# Editing a minibinder against an Actinomycetes thioesterase superfamily protein

Target, a thioesterase superfamily protein from Actinomycetes: MSDPTSAPPDDARLHERIATSFERQGLMAHLGARLTHVSPGRVHLELTARPELSQQHGHVHGGAIATLADTAGGYAALTLLPDDREVLTTGFTIDFLAPAGRRLEAVASVLKHGRTLTVCRIDVLAHGDDSTRLIAAAQQTLISTTAPGSDAAQH

Starting binder, 72 residues: NLEEYYYNTFLPQLEEIVRVLLNFEGGFDGLSVEEIAEKIFDLLKDDFGPDEYNEELLEEIEENVEKILKEQ

Folding the sequences together gives this model.
Amino acid sequence: MSDPTSAPPDDARLHERIATSFERQGLMAHLGARLTHVSPGRVHLELTARPELSQQHGHVHGGAIATLADTAGGYAALTLLPDDREVLTTGFTIDFLAPAGRRLEAVASVLKHGRTLTVCRIDVLAHGDDSTRLIAAAQQTLISTTAPGSDAAQH
Amino acid sequence: NLEEYYYNTFLPQLEEIVRVLLNFEGGFDGLSVEEIAEKIFDLLKDDFGPDEYNEELLEEIEENVEKILKEQ
């Protein structure tokens, strides 16, 4: 056992596993997304709006919001799986509830997990100086598979 | 709450779950529809409670396997 008796190294090892995978994602780098929290069954990603992410009226494009949510949910599911498993999304629904702000956070939590199936809830929050607003909510179903060598699954 | 997720979330997606497993899990080459359905059923054994993990689920999986393979 390499972890100390206080158990924080399990979260640190988990964070490193997720961060390593996250850093390989060209799309997350393109969006400027940041991994800000990892714990069992929970992942947060943050995104600061840029003009390159805008839709035709200057707000962050719904596609970027959806991509952020999808990625956060996939990693939340992965935190509960053995290192030799991949996740693939089979179902994803998102409701856009309010205009996006400049500082966005996707908060993904596992609602249910089994050997093969995982369901996540993802809330996308816009953070202002004095306020936080829920701007999108998503639910995601993911399947764990045993595929050799690929991290190309929807993370 | 487990029964609610089974009927409201997993069952409506059963066809897509079967499709993803057929396409990405592997190990189905040369198997009959029934053998494939049994392997997929086994992959799901720890995802449901005993009231949901039963012969009716296996039959629904088999119907979906047959449907999907006919598309190919």

All structures here are computed rather than measured, so every effect on binding is a prediction.

## L21A

Per the model, L21A moves binding downward relative to the starting design. L21, on the binder's first helix, packs against I143 on a target strand. With alanine there, the binder has no reliable placement, which suggests that a methyl group is too short for this hydrophobic contact.

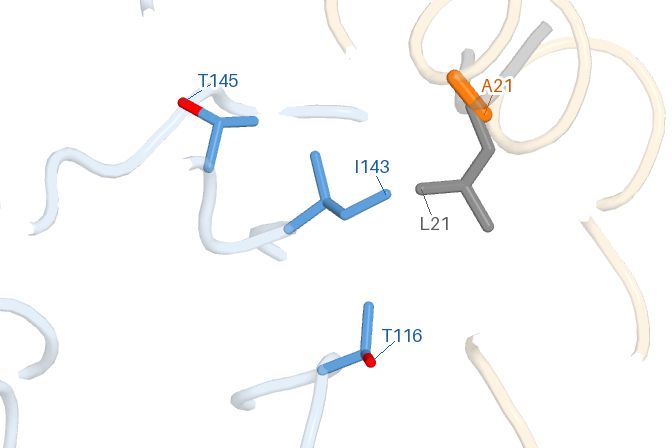
L21A near target T116, I143 and T145, with the old side chain gray, the new one orange and target residues blue. Here and below, any dashes link polar atoms that lie close in one sampled model; a bond that most other predictions lack is treated as absent in the text.

## F10Y

If F10Y is introduced, the predicted verdict is a large improvement. F10, on helix 1, rests against target L117. Tyrosine keeps that contact and extends to target K112, V119 and T141, while binder Q13 gains hydrogen bonds to target T90 and the G91 backbone. A ring with a polar tip plausibly suits this mixed surface. This variant becomes the working design.

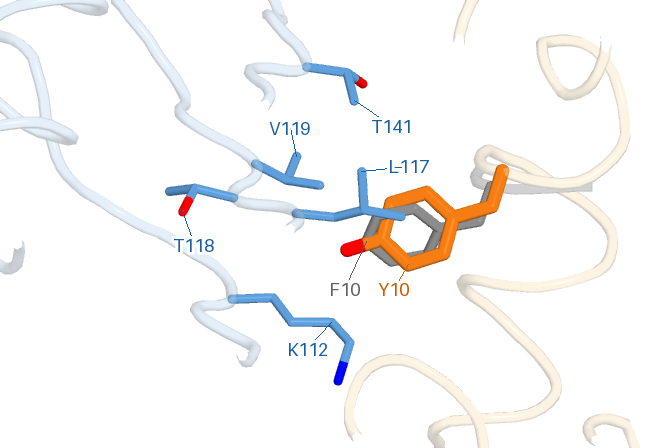
F10Y beside target K112, L117, V119 and T141.

## V20I and D42E

The variant with V20I and D42E is predicted to bind more weakly than the working design. On helix 1, isoleucine meets the same target residues as valine: L88, T90 and I143. On helix 2, E42 trades a backbone hydrogen bond to target R115 for a salt bridge with it. These contacts do not explain the loss, and neither edit is kept.

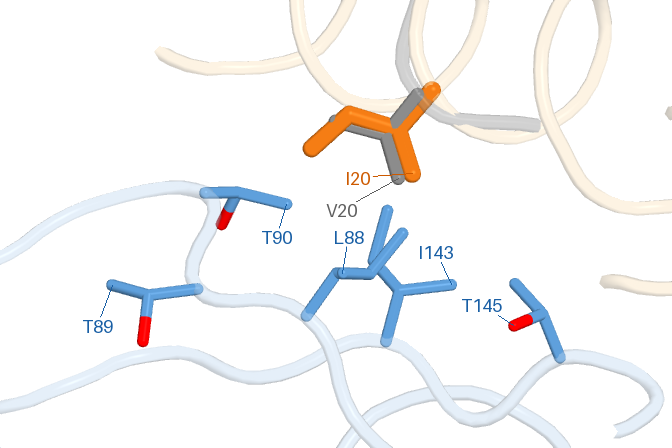
V20I beside target L88, T90 and I143.

## L43M

The binder bearing L43M is expected to hold the target less well than the working design. This helix 2 position hydrogen-bonds to target T116 through its backbone, which methionine preserves. However, the binder shifts, and its Y5 leaves target K112 and V119, so the cost may be indirect. L43 stays.

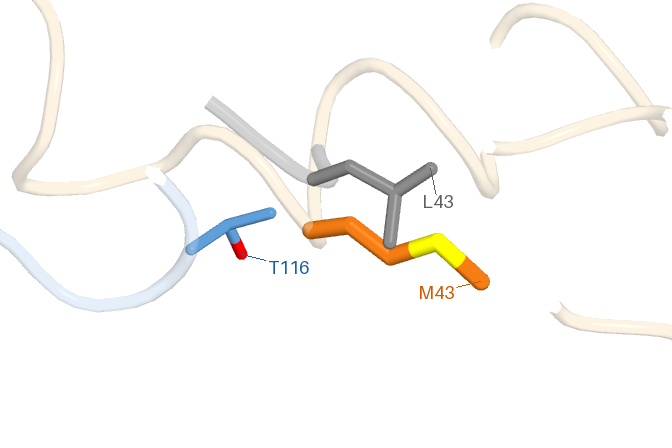
L43M next to target T116.

## L44D

L44D is expected to weaken the complex greatly. L44, on helix 2, packs against target T116 and L117. Aspartate hydrogen-bonds to T116 but gives up L117, and the binder moves, pulling its Y10 off target V119 and T141. The new polar bonds probably cannot repay placing a charge at a nonpolar site. The edit is dropped.

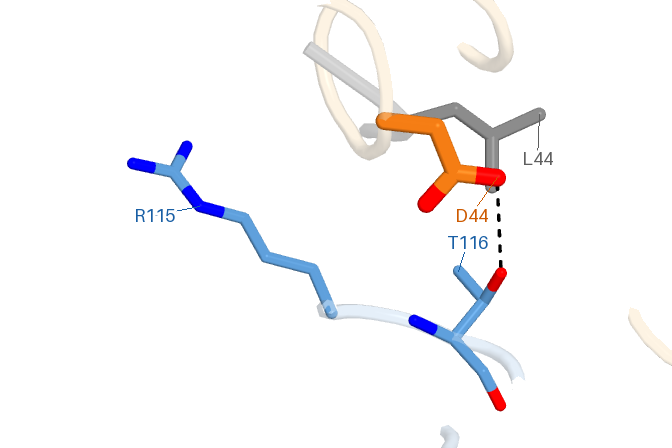
L44D near target R115 and T116, with the old binder laid onto the new pose.

## Y10D, Q13I, V20A and D47Q

Together, Y10D, Q13I, V20A and D47Q send modelled binding sharply downward. No dependable complex emerges. The edits remove binder Y10's ring, Q13's polar bonds to target T90, G91 and T141, and some of V20's nonpolar bulk. They also replace binder D47, whose carboxylate bonds to the target backbone from R115 to L117. Any of these could matter, and the set is discarded.

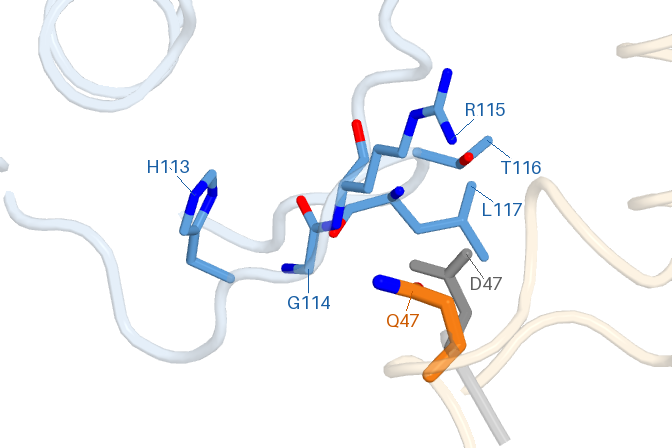
D47Q beside target G114, R115, T116 and L117.

## Y5F and E25D

With Y5F and E25D, the predicted verdict is impairment. On helix 1, phenylalanine packs against target K112 and V119 just as tyrosine does. In the binder loop, E25 forms a salt bridge with target R85 and a hydrogen bond to the T146 backbone, and the shorter aspartate holds neither. Lost reach is the likelier cause, although the edits are not separated. Both are set aside.

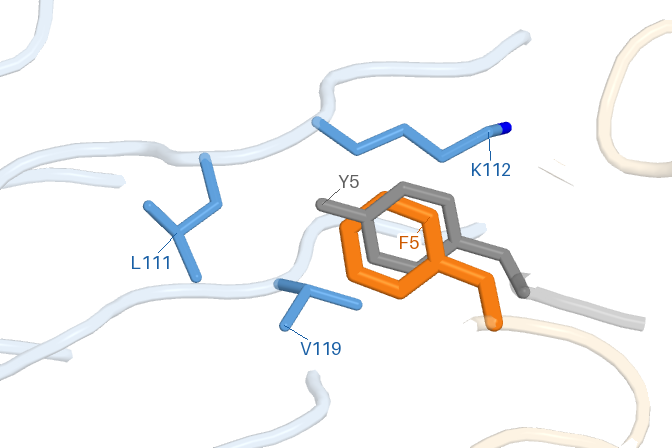
Y5F beside target L111, K112 and V119.

## L2F

Against the working design, the L2F variant is the weaker predicted binder. L2, at the start of helix 1, only grazes target K112, and phenylalanine finds no lasting partner. Binder Y5 also loses its packing, and binder Q13 its bond to target T90. The ring may unsettle the helix while offering nothing in return, so L2 remains.

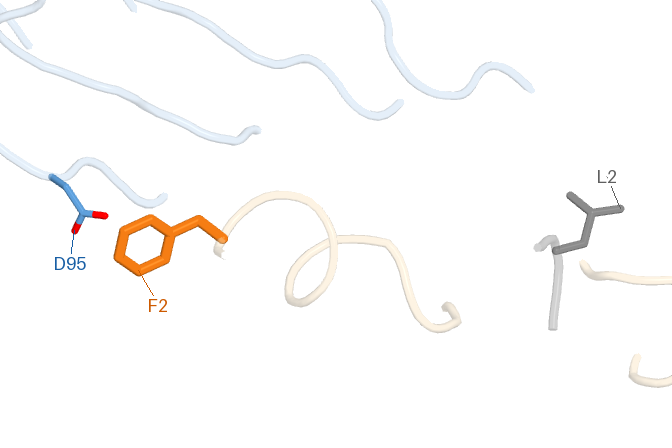
L2F with target D95, the old binder laid onto the new pose.

## I17L

The binder bearing I17L is predicted to attach far less well than the working design. I17, in the middle of helix 1, packs against target L117 and I143. Leucine is equally large and similarly hydrophobic, yet the model cannot settle on a bound position. The site appears to depend on shape, perhaps on isoleucine's branch close to the backbone. I17 stays.

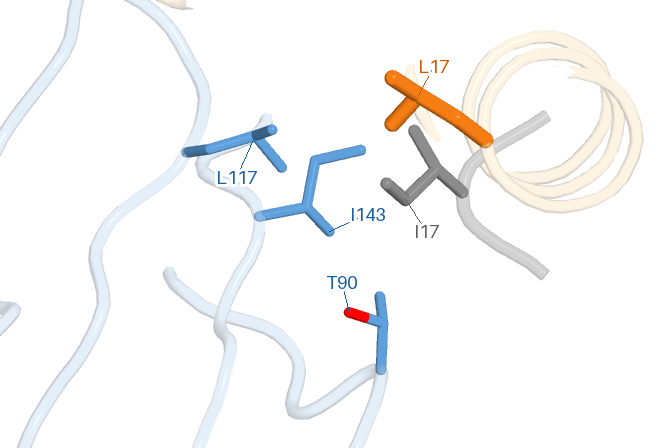
I17L among target T90, L117 and I143.

## E16I

E16I is expected to loosen the complex. E16, on helix 1, lies against target T90, which isoleucine only brushes. Binder Q13 loses its bond to T90, and Y5 loses its packing. New contacts from binder Y6 to target K112 and binder D42 to target R115 apparently do not compensate. The edit is not kept.

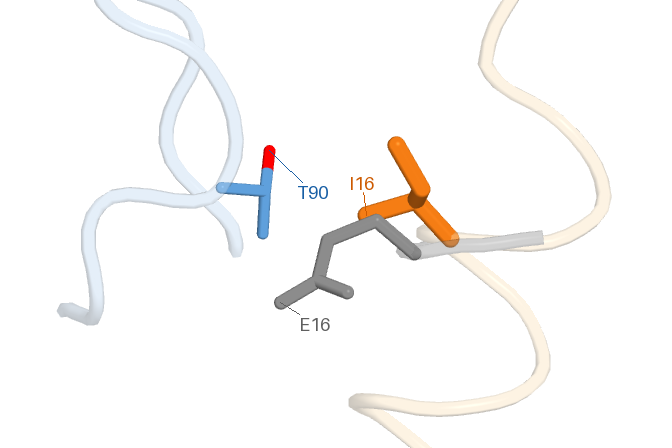
E16I next to target T90.

## T9Y, E16A, I17W and L44M

In the model, T9Y, E16A, I17W and L44M together lower binding steeply. The binder finds no convincing seat. Its T9 lightly touches target V119, Q139 and T141, while E16, I17 and L44 all supply packing. Tryptophan may crowd a site that already rejects leucine, but the cause is not isolated. The working design stands.

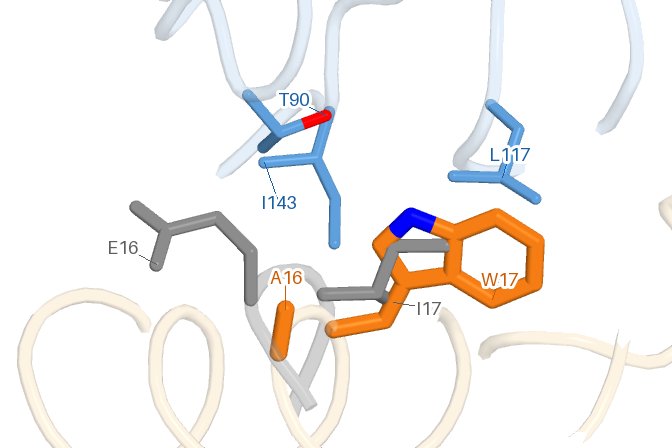
I17W and E16A near target T90, L117 and I143.

## E16K

If E16K is introduced, the model forecasts severe impairment. Lysine keeps only a faint contact with target T90. Binder L21 picks up target T116, but binder Y10 loses target T141. Like isoleucine, lysine seems to fit beside T90 less well than glutamate. The charge reversal may add to the cost, although no contact shows this. E16 remains.

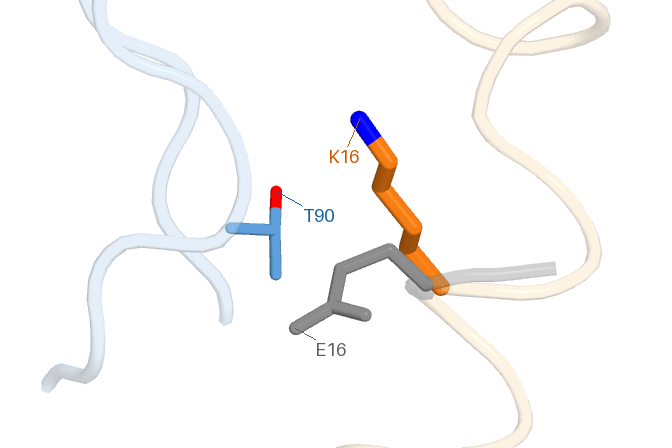
E16K next to target T90.

## E25Q

The E25Q variant is computed to bind more weakly than the working design. Glutamine has glutamate's length without its charge. It loses the salt bridge to target R85 and the bond to the T146 backbone, merely skimming S144 to T146. Taken with the aspartate variant, this suggests that the binder loop needs both charge and reach. E25 is retained.

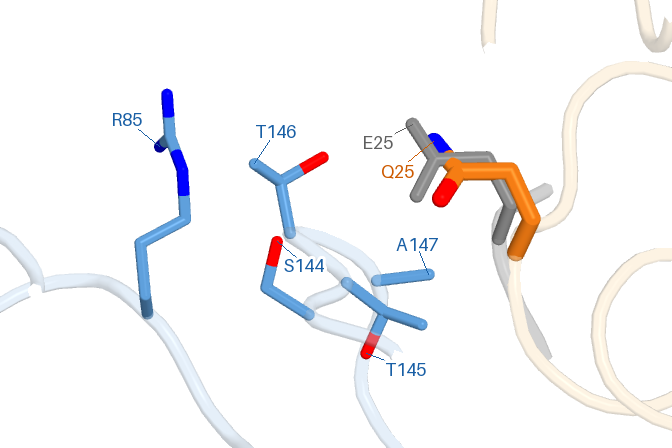
E25Q near target R85, S144, T145 and T146.

## E16L and D42E

The binder bearing E16L and D42E is predicted to grip much less well than the working design. Leucine still packs against target T90, and E42 again pairs with target R115. However, binder Y5 loses target K112, Y10 loses T141, and Q13 loses its bond to T90. Packing alone may not replace E16, though D42E could share the blame. Neither goes forward.

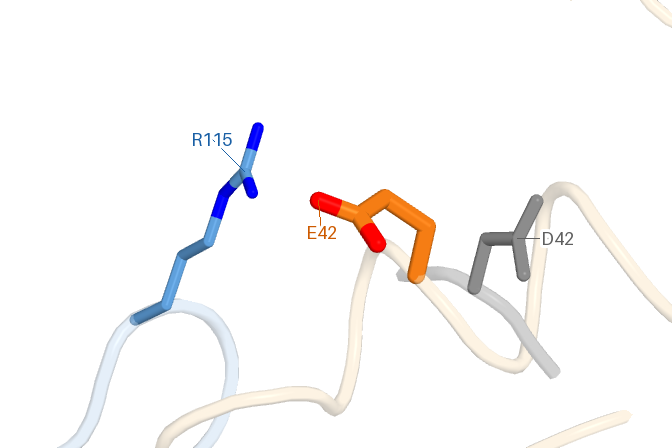
D42E next to target R115.

## T9L and V20I

T9L with V20I is expected to strengthen the complex. On helix 1, leucine turns threonine's glancing contacts into packing against target V119, a natural hydrophobic partner. I20 keeps target L88 and I143 but leaves T90. Binder Y6 takes over target K112 and V119 from Y5, which now hydrogen-bonds to target Q139, while binder E25 loses its T146 bond. Since V20I earlier accompanies a loss, T9L is the more tempting explanation, but it is never tried alone. Both enter the working design.

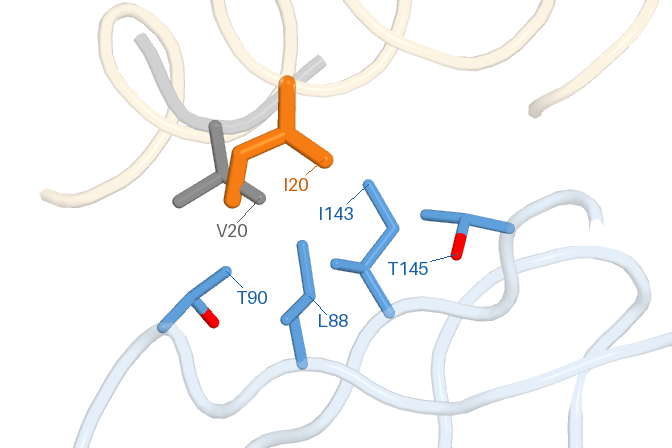
V20I beside target L88, T90 and I143.

## F24N, L43M, D51E and Y53K

Per the model, F24N, L43M, D51E and Y53K together move binding upward. At the end of helix 1, asparagine keeps phenylalanine's contact with target T145 but gives up L88 and a backbone bond to T146. Binder E25 regains its own T146 bond and I17 adds target T90, while L44 loses target L117.

M43 retains the backbone bond to target T116, and positions 51 and 53, on helix 3, make no lasting target contact before or after. The contacts do not reveal which edit helps, and L43M alone is unfavorable in an earlier background. All four join the working design.

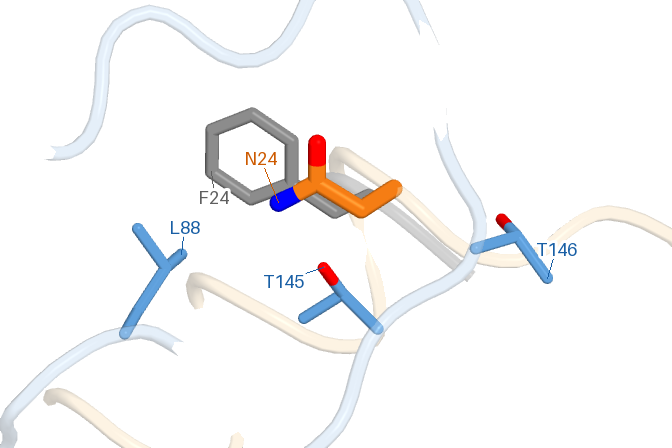
F24N near target L88, T145 and T146.

## Y6F, Y7R, Y10F and M43L

With Y6F, Y7R, Y10F and M43L, the computed verdict is impairment. Both phenylalanines preserve the tyrosines' packing, and F10 adds target K112. Position 7 stays clear of the target, and L43 keeps the backbone bond. Yet binder Q13 loses its bond to target G91, and I17 loses target I143. This agrees with the earlier preference for tyrosine at position 10, without isolating it. The edits are dropped.

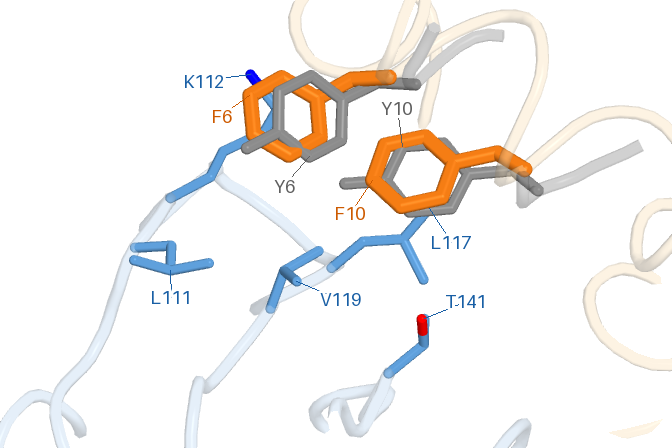
Y10F and Y6F beside target K112, L117, V119 and T141.

## Y10P, M43K, E59Q and I68V

The variant with Y10P, M43K, E59Q and I68V is a far weaker predicted binder than the working design. Its position on the target is uncertain. Proline removes the ring lying on target L117, V119 and T141 and probably distorts helix 1, making it the leading suspect. M43K adds a charge near target T116, while E59 and I68, on helix 3, have no stable target contact to lose. None is kept.

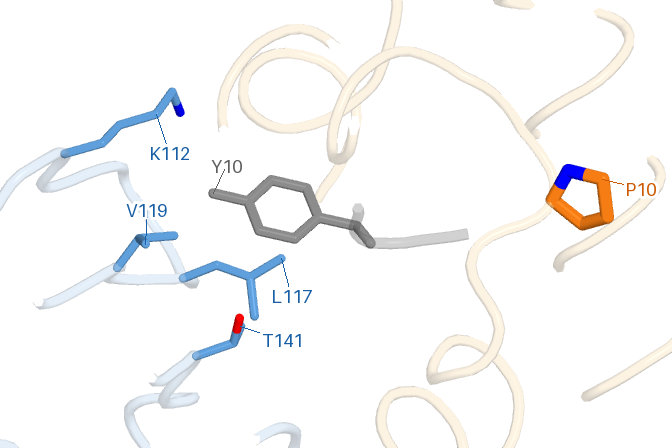
Y10P near target K112, L117, V119 and T141, with the variant laid onto the earlier design's pose.

## The final design

The best design carries T9L, F10Y, V20I, F24N, L43M, D51E and Y53K. It is predicted to bind far better than the start, with a confidently modelled interface.

Final sequence: NLEEYYYNLYLPQLEEIVRILLNNEGGFDGLSVEEIAEKIFDMLKDDFGPEEKNEELLEEIEENVEKILKEQ

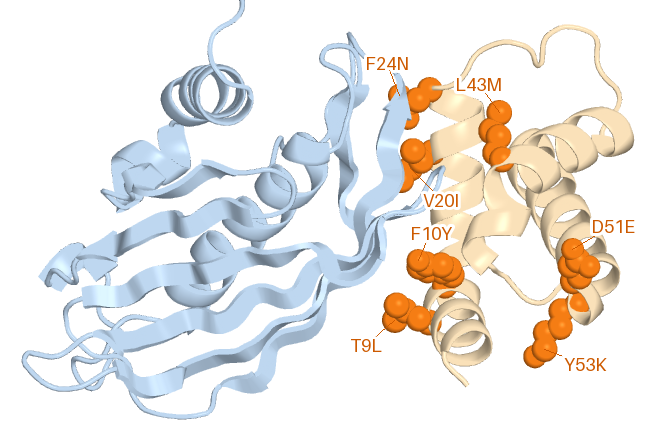
The final complex, with the target pale blue, the binder pale orange and side chains that differ from the start as orange spheres.

## What this target wants from a binder

The predictions favor a helix that lays fitted hydrophobic side chains across the target's strands. Binder I17 on target L117 and I143, and binder L21 on I143, appear central. Tyrosine at binder position 10, covering target L117, V119 and T141, gives the clearest gain from a single edit. L9 and I20, favored as a pair, extend the packing along with Y6.

The favored designs also keep polar anchors. Binder Q13 bonds to target T90, G91 and T141, E25 reaches target R85, and D47 holds the target backbone from R115 to L117. Glutamate is preferred to every substitute tried at binder positions 16 and 25.

The predictions argue against reshaping I17, shortening L21, putting aspartate at binder position 44 or adding a ring at position 2. An extra hydrogen bond or salt bridge does not by itself signal a better design, so each edit is best judged by what the whole interface keeps.